Editing a minibinder against a Gloeobacter protein

The target is a putative restriction endonuclease domain-containing protein from Gloeobacter.

Target sequence: MATLSTRLFTRQEYHRILAAGILGPDENIELLEGQILSMPPQGPLHAAVVRRLLQALLALGYPLGQLISEQPIALEDNSEPVPDVFLVEPDPAGLDYEDGHPTAERVLLVAEVSASTLNLDLSTKARAYARAGIPVYWVIDVEAARLFEHTQPTAGVYQSVVLHDRAATVSLPNGAGLEVGQLFRR

Starting binder sequence: NFENDRSERYPIDLEGDREVTILIIIDEDGDRDTYVILMRNGLLVGVLALDADGDIDFEGENANDRMREFMEDHPDLREAILEEIDRLQ

This is the structural model for those sequences.
């Protein structure tokens, strides 16, 4: 007797399914460890924190050509998340990546702004980013007004996870300090 | 790059509900891959794949809670999918 089966998808197969056009343009779809996942819609608090984060990073010395928002990033292990914000090295060609999206090796920091996805951001996504060697991974918990800072990725695990409250200052790769409280107006 | 692929869509009617679609993607060599697209209220619930050797195995460790709930809400879903796949062959 046959049983209903799920299996994992490769990135190539995922893009083939997307290209068939069966999913609407408003679907928030990500591929995580071979699973095609629909993410909840972005709420206003989430969107406000994303904008404040981008503004803070600009003010702290990162030009717009190094800040990417809401674009997919291809990772190994059949993952293609869509981070809320990620920070990349300057394009070596000086073209703001006009000739191709930055690869995972160019990523300095990924930030996920979590409203209803905190468990996913702290588990599955953290594994995927650690396996990709992303040096710094932030999970910003908008409900509790706190920031999880993941560093030292080794063998698919971040060796350091530090929880910061709104009073803390977190160091950026360029040495500047970001005050966590500025992301939260409440 | 998939511009040479074709696709066919076959909705399954579950007592007036069109939340399930069989998607067949056909490459330039004519090889077919069959998927089942599960939707609820216009949003993706999950994607199932037909086993590559033509056997049908609709259960697996990778089903998420939304997919499992969907299956519980449609107890005849598996039979409806199998019948439609058989008809399409």

All structures and binding outcomes here are computational estimates, and none has been measured.

Is predicted binding preserved, improved or reduced when the starting binder, our first template, takes Ile25 to Lys and Leu44 to Asn?

Prediction: Greatly reduced, so the template stays. Binder Ile25 lies against target Arg16 and Ile17, and binder Leu44 against target Leu23 and Ile29. The candidate cannot be placed reliably on the target. Both edits put polar groups into greasy contacts, and lysine may also repel Arg16, so either could be responsible.

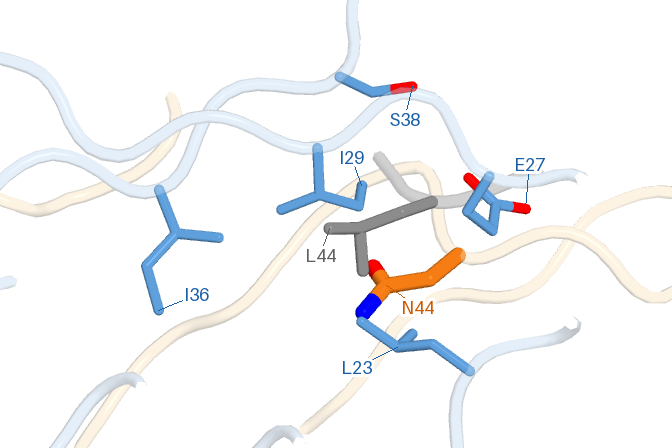
Leu44 to Asn is shown with the old side chain gray, the new one orange, and target Leu23, Glu27, Ile29, Ile36 and Ser38 blue. Only one of the repeated predictions is pictured each time, with dashes for its possible hydrogen bonds; the text counts only contacts that most of the models share.

Do Leu23 to Phe and Val47 to Phe make the binder bind better in the model?

Prediction: No, it binds far worse. Binder Leu23 meets target Ala20 and Ile22, while binder Val47 meets target Phe9 and Ile36. With two phenylalanines, no dependable complex emerges. The chemistry stays hydrophobic, which suggests that at least one ring is too bulky.

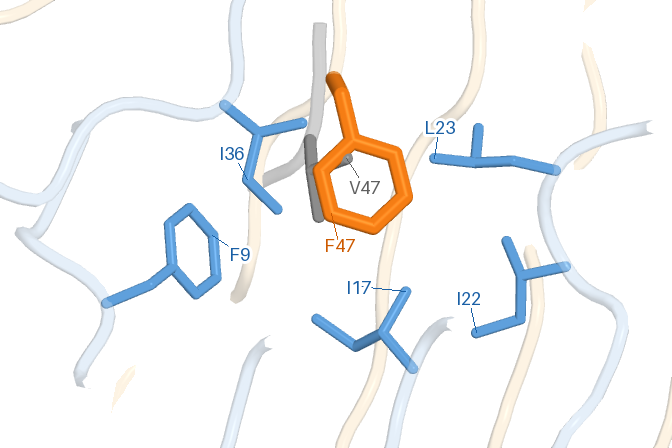
Val47 to Phe appears with target Phe9, Ile17, Ile22, Leu23 and Ile36.

Do Ala63 to Arg and Arg78 to Lys weaken or strengthen the predicted association?

Prediction: They do neither, and are not kept. Both helical positions are peripheral: binder residue 63 brushes target Gln35 instead of Thr6, and residue 78 loses a faint touch on target Met1. The binder shifts, trading backbone hydrogen bonds from its Asp57 and Phe58 for one between its Ala49 and target Ser5, plus some packing. These exchanges may cancel.

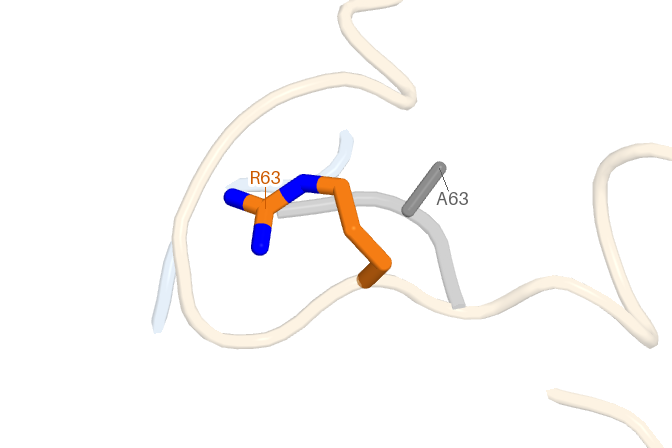
Ala63 to Arg is shown with no target residue near enough to draw.

Are Asp5 to Ala and Ile56 to Gln, together, expected to be affinity-enhancing, affinity-reducing or affinity-neutral?

Prediction: Strongly affinity-reducing. Binder Asp5, in a loop, forms a salt bridge with target Arg16, whereas binder Ile56 has no lasting target contact. The candidate's placement becomes uncertain. Losing the charge pair is a plausible cause, though the glutamine could also disturb its own loop.

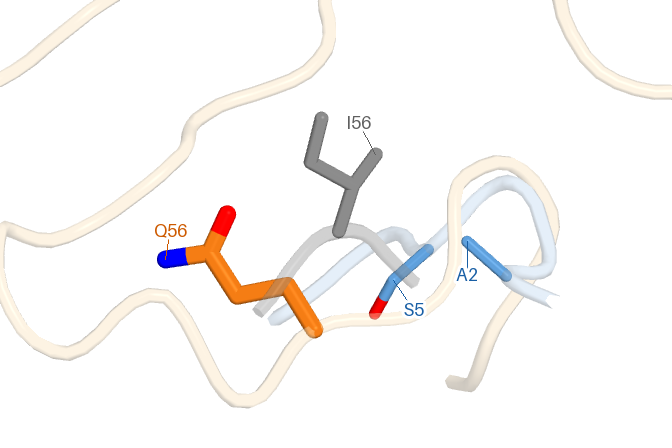
Ile56 to Gln appears with target Ala2 and Ser5.

Might you tell me whether Phe70 to Tyr and Asp76 to Glu make this a weaker binder in the model?

Prediction: Not weaker; stronger, in fact, and this candidate becomes the template. Neither helical position holds the target steadily before or after, so their own contacts do not explain the gain. The binder repositions: its Phe58 moves from target Leu4 to Arg7, its Asn62 pairs backbones with target Leu8, and its Asn64 settles against target Thr6.

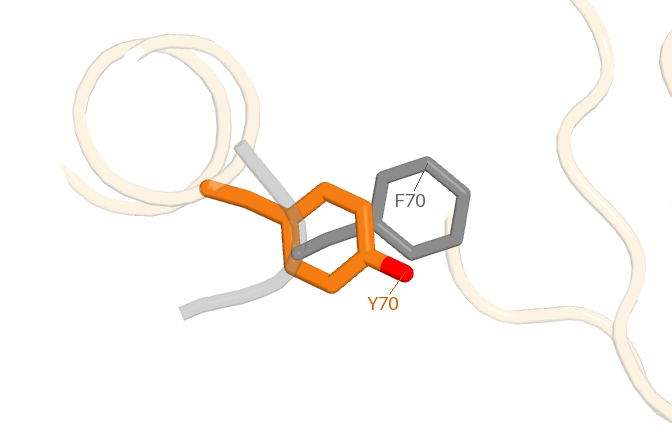
Phe70 to Tyr is shown with no target residue within drawing range.

Is predicted binding preserved, improved or reduced following Glu59 to Pro and Glu61 to Leu?

Prediction: Reduced, and the pair is dropped. In this binder loop, Leu61 rests on target Leu8, which the glutamate only grazed, and position 59 stays unengaged. But binder Asn62 loses its backbone bond to Leu8, and binder Asn64 leaves target Arg7 and Leu8. One new hydrophobic contact apparently fails to repay the disturbance next door.

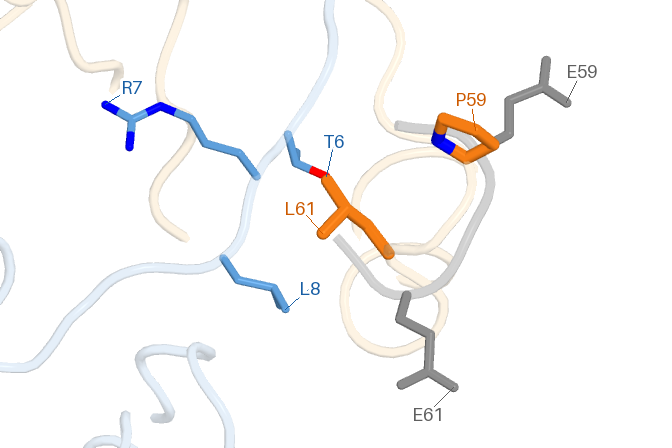
Glu61 to Leu and Glu59 to Pro appear with target Thr6, Arg7 and Leu8.

Quick question: do Leu23 to Phe, Ile25 to Leu and Ile81 to Val improve modelled binding?

Prediction: No, it is far worse. In the template, binder Leu23 and Ile25 together cover target Arg16, Ile17, Ala20 and Ile22, and binder Ile81 meets target Leu4. The candidate finds no convincing docking position. Binder Phe23 has now featured in two large losses, which hints at crowding, but it is never tested alone.

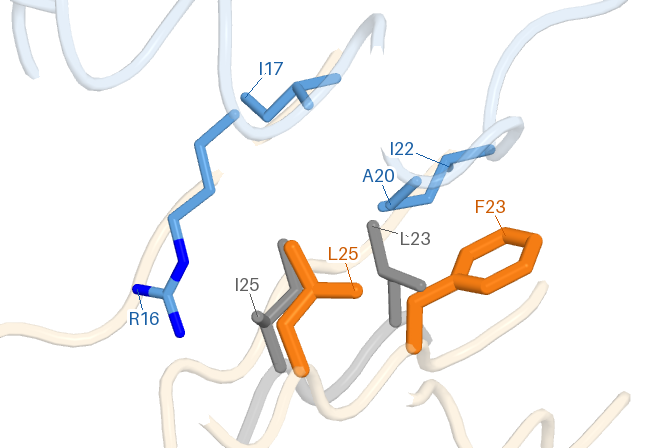
Ile25 to Leu and Leu23 to Phe appear with target Arg16, Ile17, Ala20 and Ile22.

Does the candidate with Phe2 to His and Asp27 to Glu weaken or strengthen the computed association?

Prediction: It weakens it greatly. Binder Phe2 reaches from a loop across Gln12, His15, Arg16 and Ala19 of a target helix. The smaller, more polar histidine keeps only Arg16. Binder residue 27 loses its slight touch on Arg16, and binder Ile25 comes off target Ile17 and Ala20. The phenyl ring may anchor this region, though the edits are not separated.

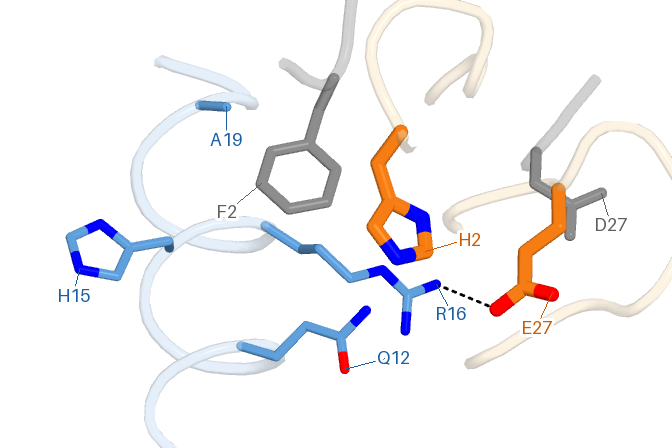
Phe2 to His and Asp27 to Glu appear with target Gln12, His15, Arg16 and Ala19.

How would you categorise the predicted effect of Thr21 to Val, Asn64 to Phe and Met71 to Glu: affinity-enhancing, affinity-reducing or affinity-neutral?

Prediction: Sharply affinity-reducing. All three binder positions lose contact: Val21 only skims target Ile22, Phe64 abandons target Thr6, Arg7 and Leu8, and Glu71 gives up a light touch on target Leu4. Binder Tyr35 also loses its hydrogen bond to target Glu13. Such scattered damage cannot be assigned to one edit.

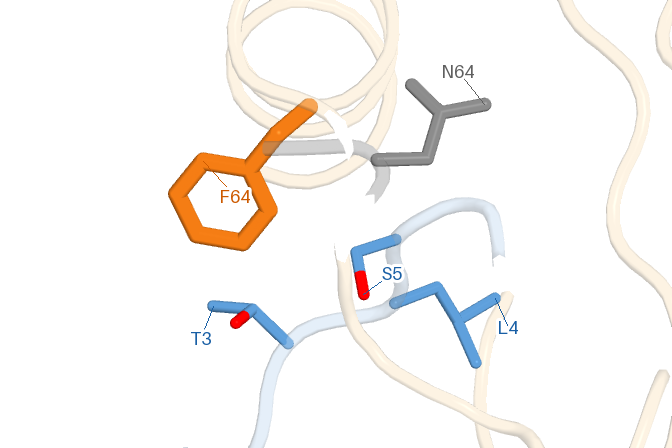
Asn64 to Phe appears with target Thr3, Leu4 and Ser5.

Would you expect Ala49 to Lys and Met71 to Ile to make a weaker binder?

Prediction: Yes, a much weaker one. Binder Ala49 sits on a strand against target Phe9. Lysine gains a salt bridge with target Glu13, but brings its positive charge beside target Arg7, while binder Tyr35 loses its hold on Glu13. Binder residue 71 still just grazes target Leu4. The new salt bridge may come at the price of repulsion and a displaced partner.

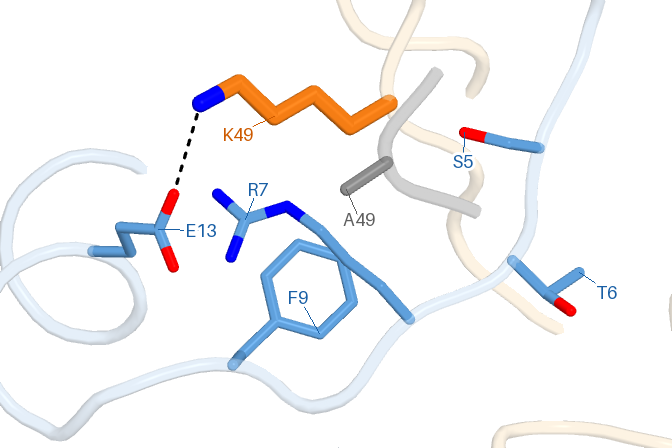
Ala49 to Lys appears with target Ser5, Thr6, Arg7, Phe9 and Glu13.

Is computed binding preserved, improved or reduced following Tyr35 to Gln and Asn64 to Asp?

Prediction: Greatly reduced. Binder Tyr35 suits a mixed surface, lying against target Phe9 and Ile17 while hydrogen bonding to Glu13. Binder Asn64 rests along target Thr6 to Leu8. The candidate has no trustworthy bound arrangement. Glutamine can hydrogen bond but offers no aromatic face, a plausible cost to which the aspartate may add.

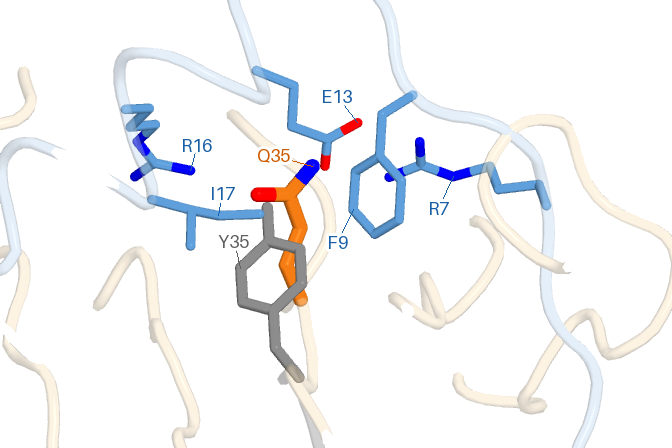
Tyr35 to Gln appears with target Arg7, Phe9, Glu13, Arg16 and Ile17.

Do Ala49 to Glu and Asn64 to Glu give better predicted binding?

Prediction: No, far worse. The template's Ala49 touches target Phe9 and its Asn64 touches target Thr6 to Leu8, but the candidate cannot be docked with any certainty. Both charges have now accompanied large losses at position 49, suggesting that this spot prefers something small and nonpolar.

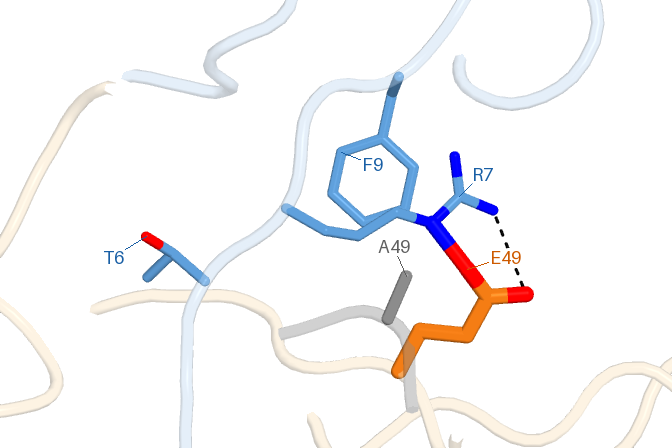
Ala49 to Glu appears with target Thr6, Arg7 and Phe9.

Do Met39 to Arg and Glu59 to Pro weaken or strengthen the modelled association?

Prediction: They strengthen it, and both enter the template. Binder Met39, on a strand, scarcely reaches target Glu27. Arginine forms a salt bridge with it and a hydrogen bond to the backbone of target Ile22, although binder Thr21 slips off Ile22. Binder Pro59 makes no stable contact. The new polar bonds are a plausible explanation, but a contribution from the proline cannot be excluded.

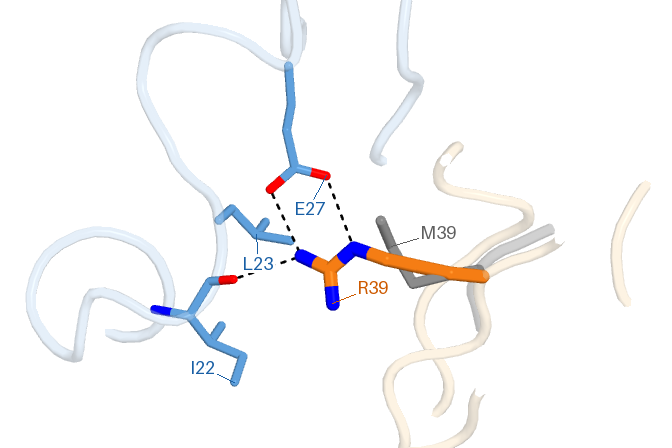
Met39 to Arg appears with target Ile22, Leu23 and Glu27.

Which predicted category fits Ser7 to Met with Leu48 to Ser: affinity-enhancing, affinity-reducing or affinity-neutral?

Prediction: Affinity-reducing, so the template stands. Binder Met7 makes fuller contact with target Ala20 than serine did. However, binder Leu48 leans on target Thr6, and Ser48 only brushes that residue and its surroundings. Binder Ile25 also loses target Ala20. The packing lost seems to outweigh the packing gained.

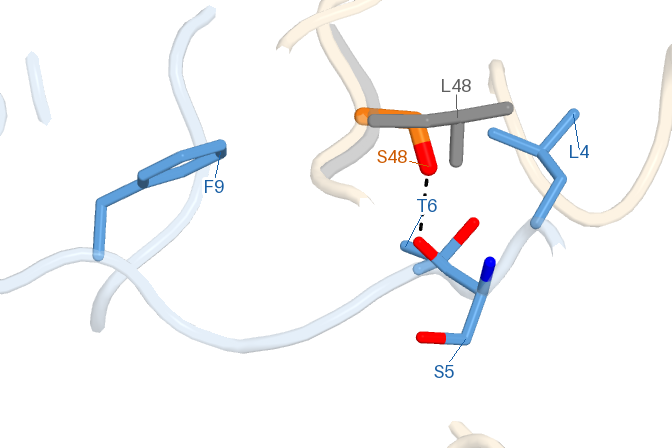
Leu48 to Ser appears with target Leu4, Ser5, Thr6 and Phe9.

Could you tell me whether Leu43 to Arg and Asn64 to Glu make a weaker binder in the model?

Prediction: Not weaker, just about equivalent, and the template is unchanged. Binder Arg43 reaches target Pro41, where leucine had no regular partner, while binder Glu64 loosens the contact with target Thr6. Glutamate is evidently tolerable at 64 here, which casts more suspicion on Ala49 to Glu in the earlier pairing.

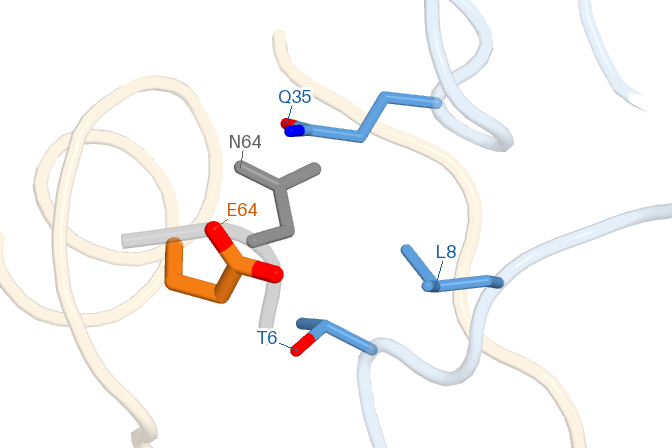
Asn64 to Glu appears with target Thr6, Leu8 and Gln35.

Is predicted binding preserved, improved or reduced following Arg9 to Pro, Asn64 to Glu and Leu88 to Ile?

Prediction: Improved, and all three join the template. Binder Pro9 stays against target Ile22 but gives up arginine's hydrogen bonds to the backbone of target Ala20 and Gly21. Binder Glu64 leaves target Thr6, and position 88 remains unengaged. The binder shifts, bringing its Ser7 onto target Ala20 and its Leu44 onto target Glu27 while losing other packing. These contacts do not clearly explain the gain.

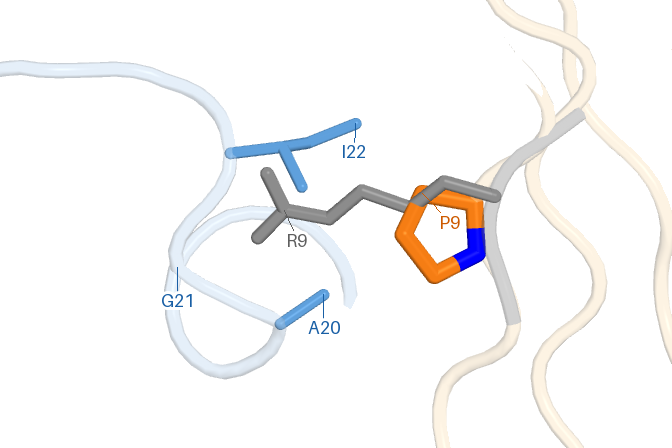
Arg9 to Pro appears with target Ala20, Gly21 and Ile22.

Quick question: do Asp5 to Tyr, Asp33 to Trp and Arg39 to Tyr raise computed binding?

Prediction: No, it falls steeply. Binder Asp5 and Asp33 both form salt bridges with target Arg16, and binder Arg39 forms one with target Glu27. With aromatics in their place, no credible complex is found. Lost charge pairing, added bulk or both could be the cause.

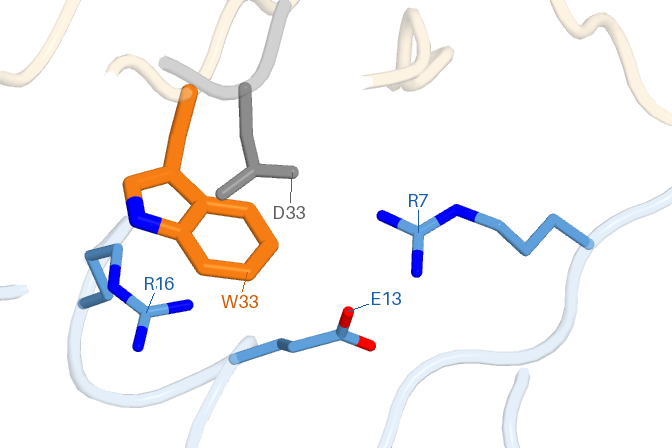
Asp33 to Trp appears with target Arg7, Glu13 and Arg16.

The best design overall carries Arg9 to Pro, Met39 to Arg, Glu59 to Pro, Asn64 to Glu, Phe70 to Tyr, Asp76 to Glu and Leu88 to Ile. It is predicted to bind far better than the start, with a confidently modelled interface.

Final sequence: NFENDRSEPYPIDLEGDREVTILIIIDEDGDRDTYVILRRNGLLVGVLALDADGDIDFPGENAEDRMREYMEDHPELREAILEEIDRIQ

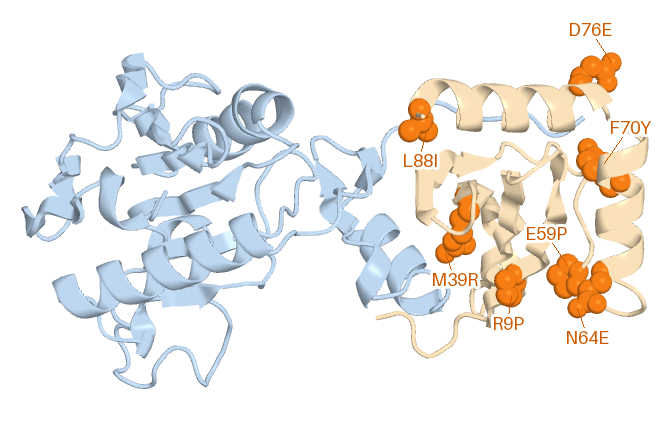
The whole final complex shows the target in pale blue and the binder in pale orange, with side chains that differ from the start as orange spheres.

So what does this target want? The predictions favor a closely fitted hydrophobic sheet. Binder Leu23, Ile25 and Ile37 cover the patch formed by target Ile17, Ala20 and Ile22, while binder Leu44 and Val47 cover target Leu23, Ile29, Phe9 and Ile36. They favor aromatics at binder Phe2 and Tyr35 against the target helix, a small residue at 49, acids at 5 and 33 facing target Arg16, and arginine at 39 facing target Glu27.

In the final model, the target's N-terminal tail also pairs its backbone with binder Ala49 and Asp51 and rests on nonpolar binder Leu48, Leu50 and Ile81. Binder Tyr70 and Glu76, unengaged when introduced, now meet target Ala2 and Met1 respectively.

Because the edits come in groups, each preference is an inference. With that caution, the predictions favor avoiding large rings at binder positions 23 and 47, polar replacements at 25, 44 and 48, charge at 49, and any new contact that pulls binder Tyr35 away from target Glu13.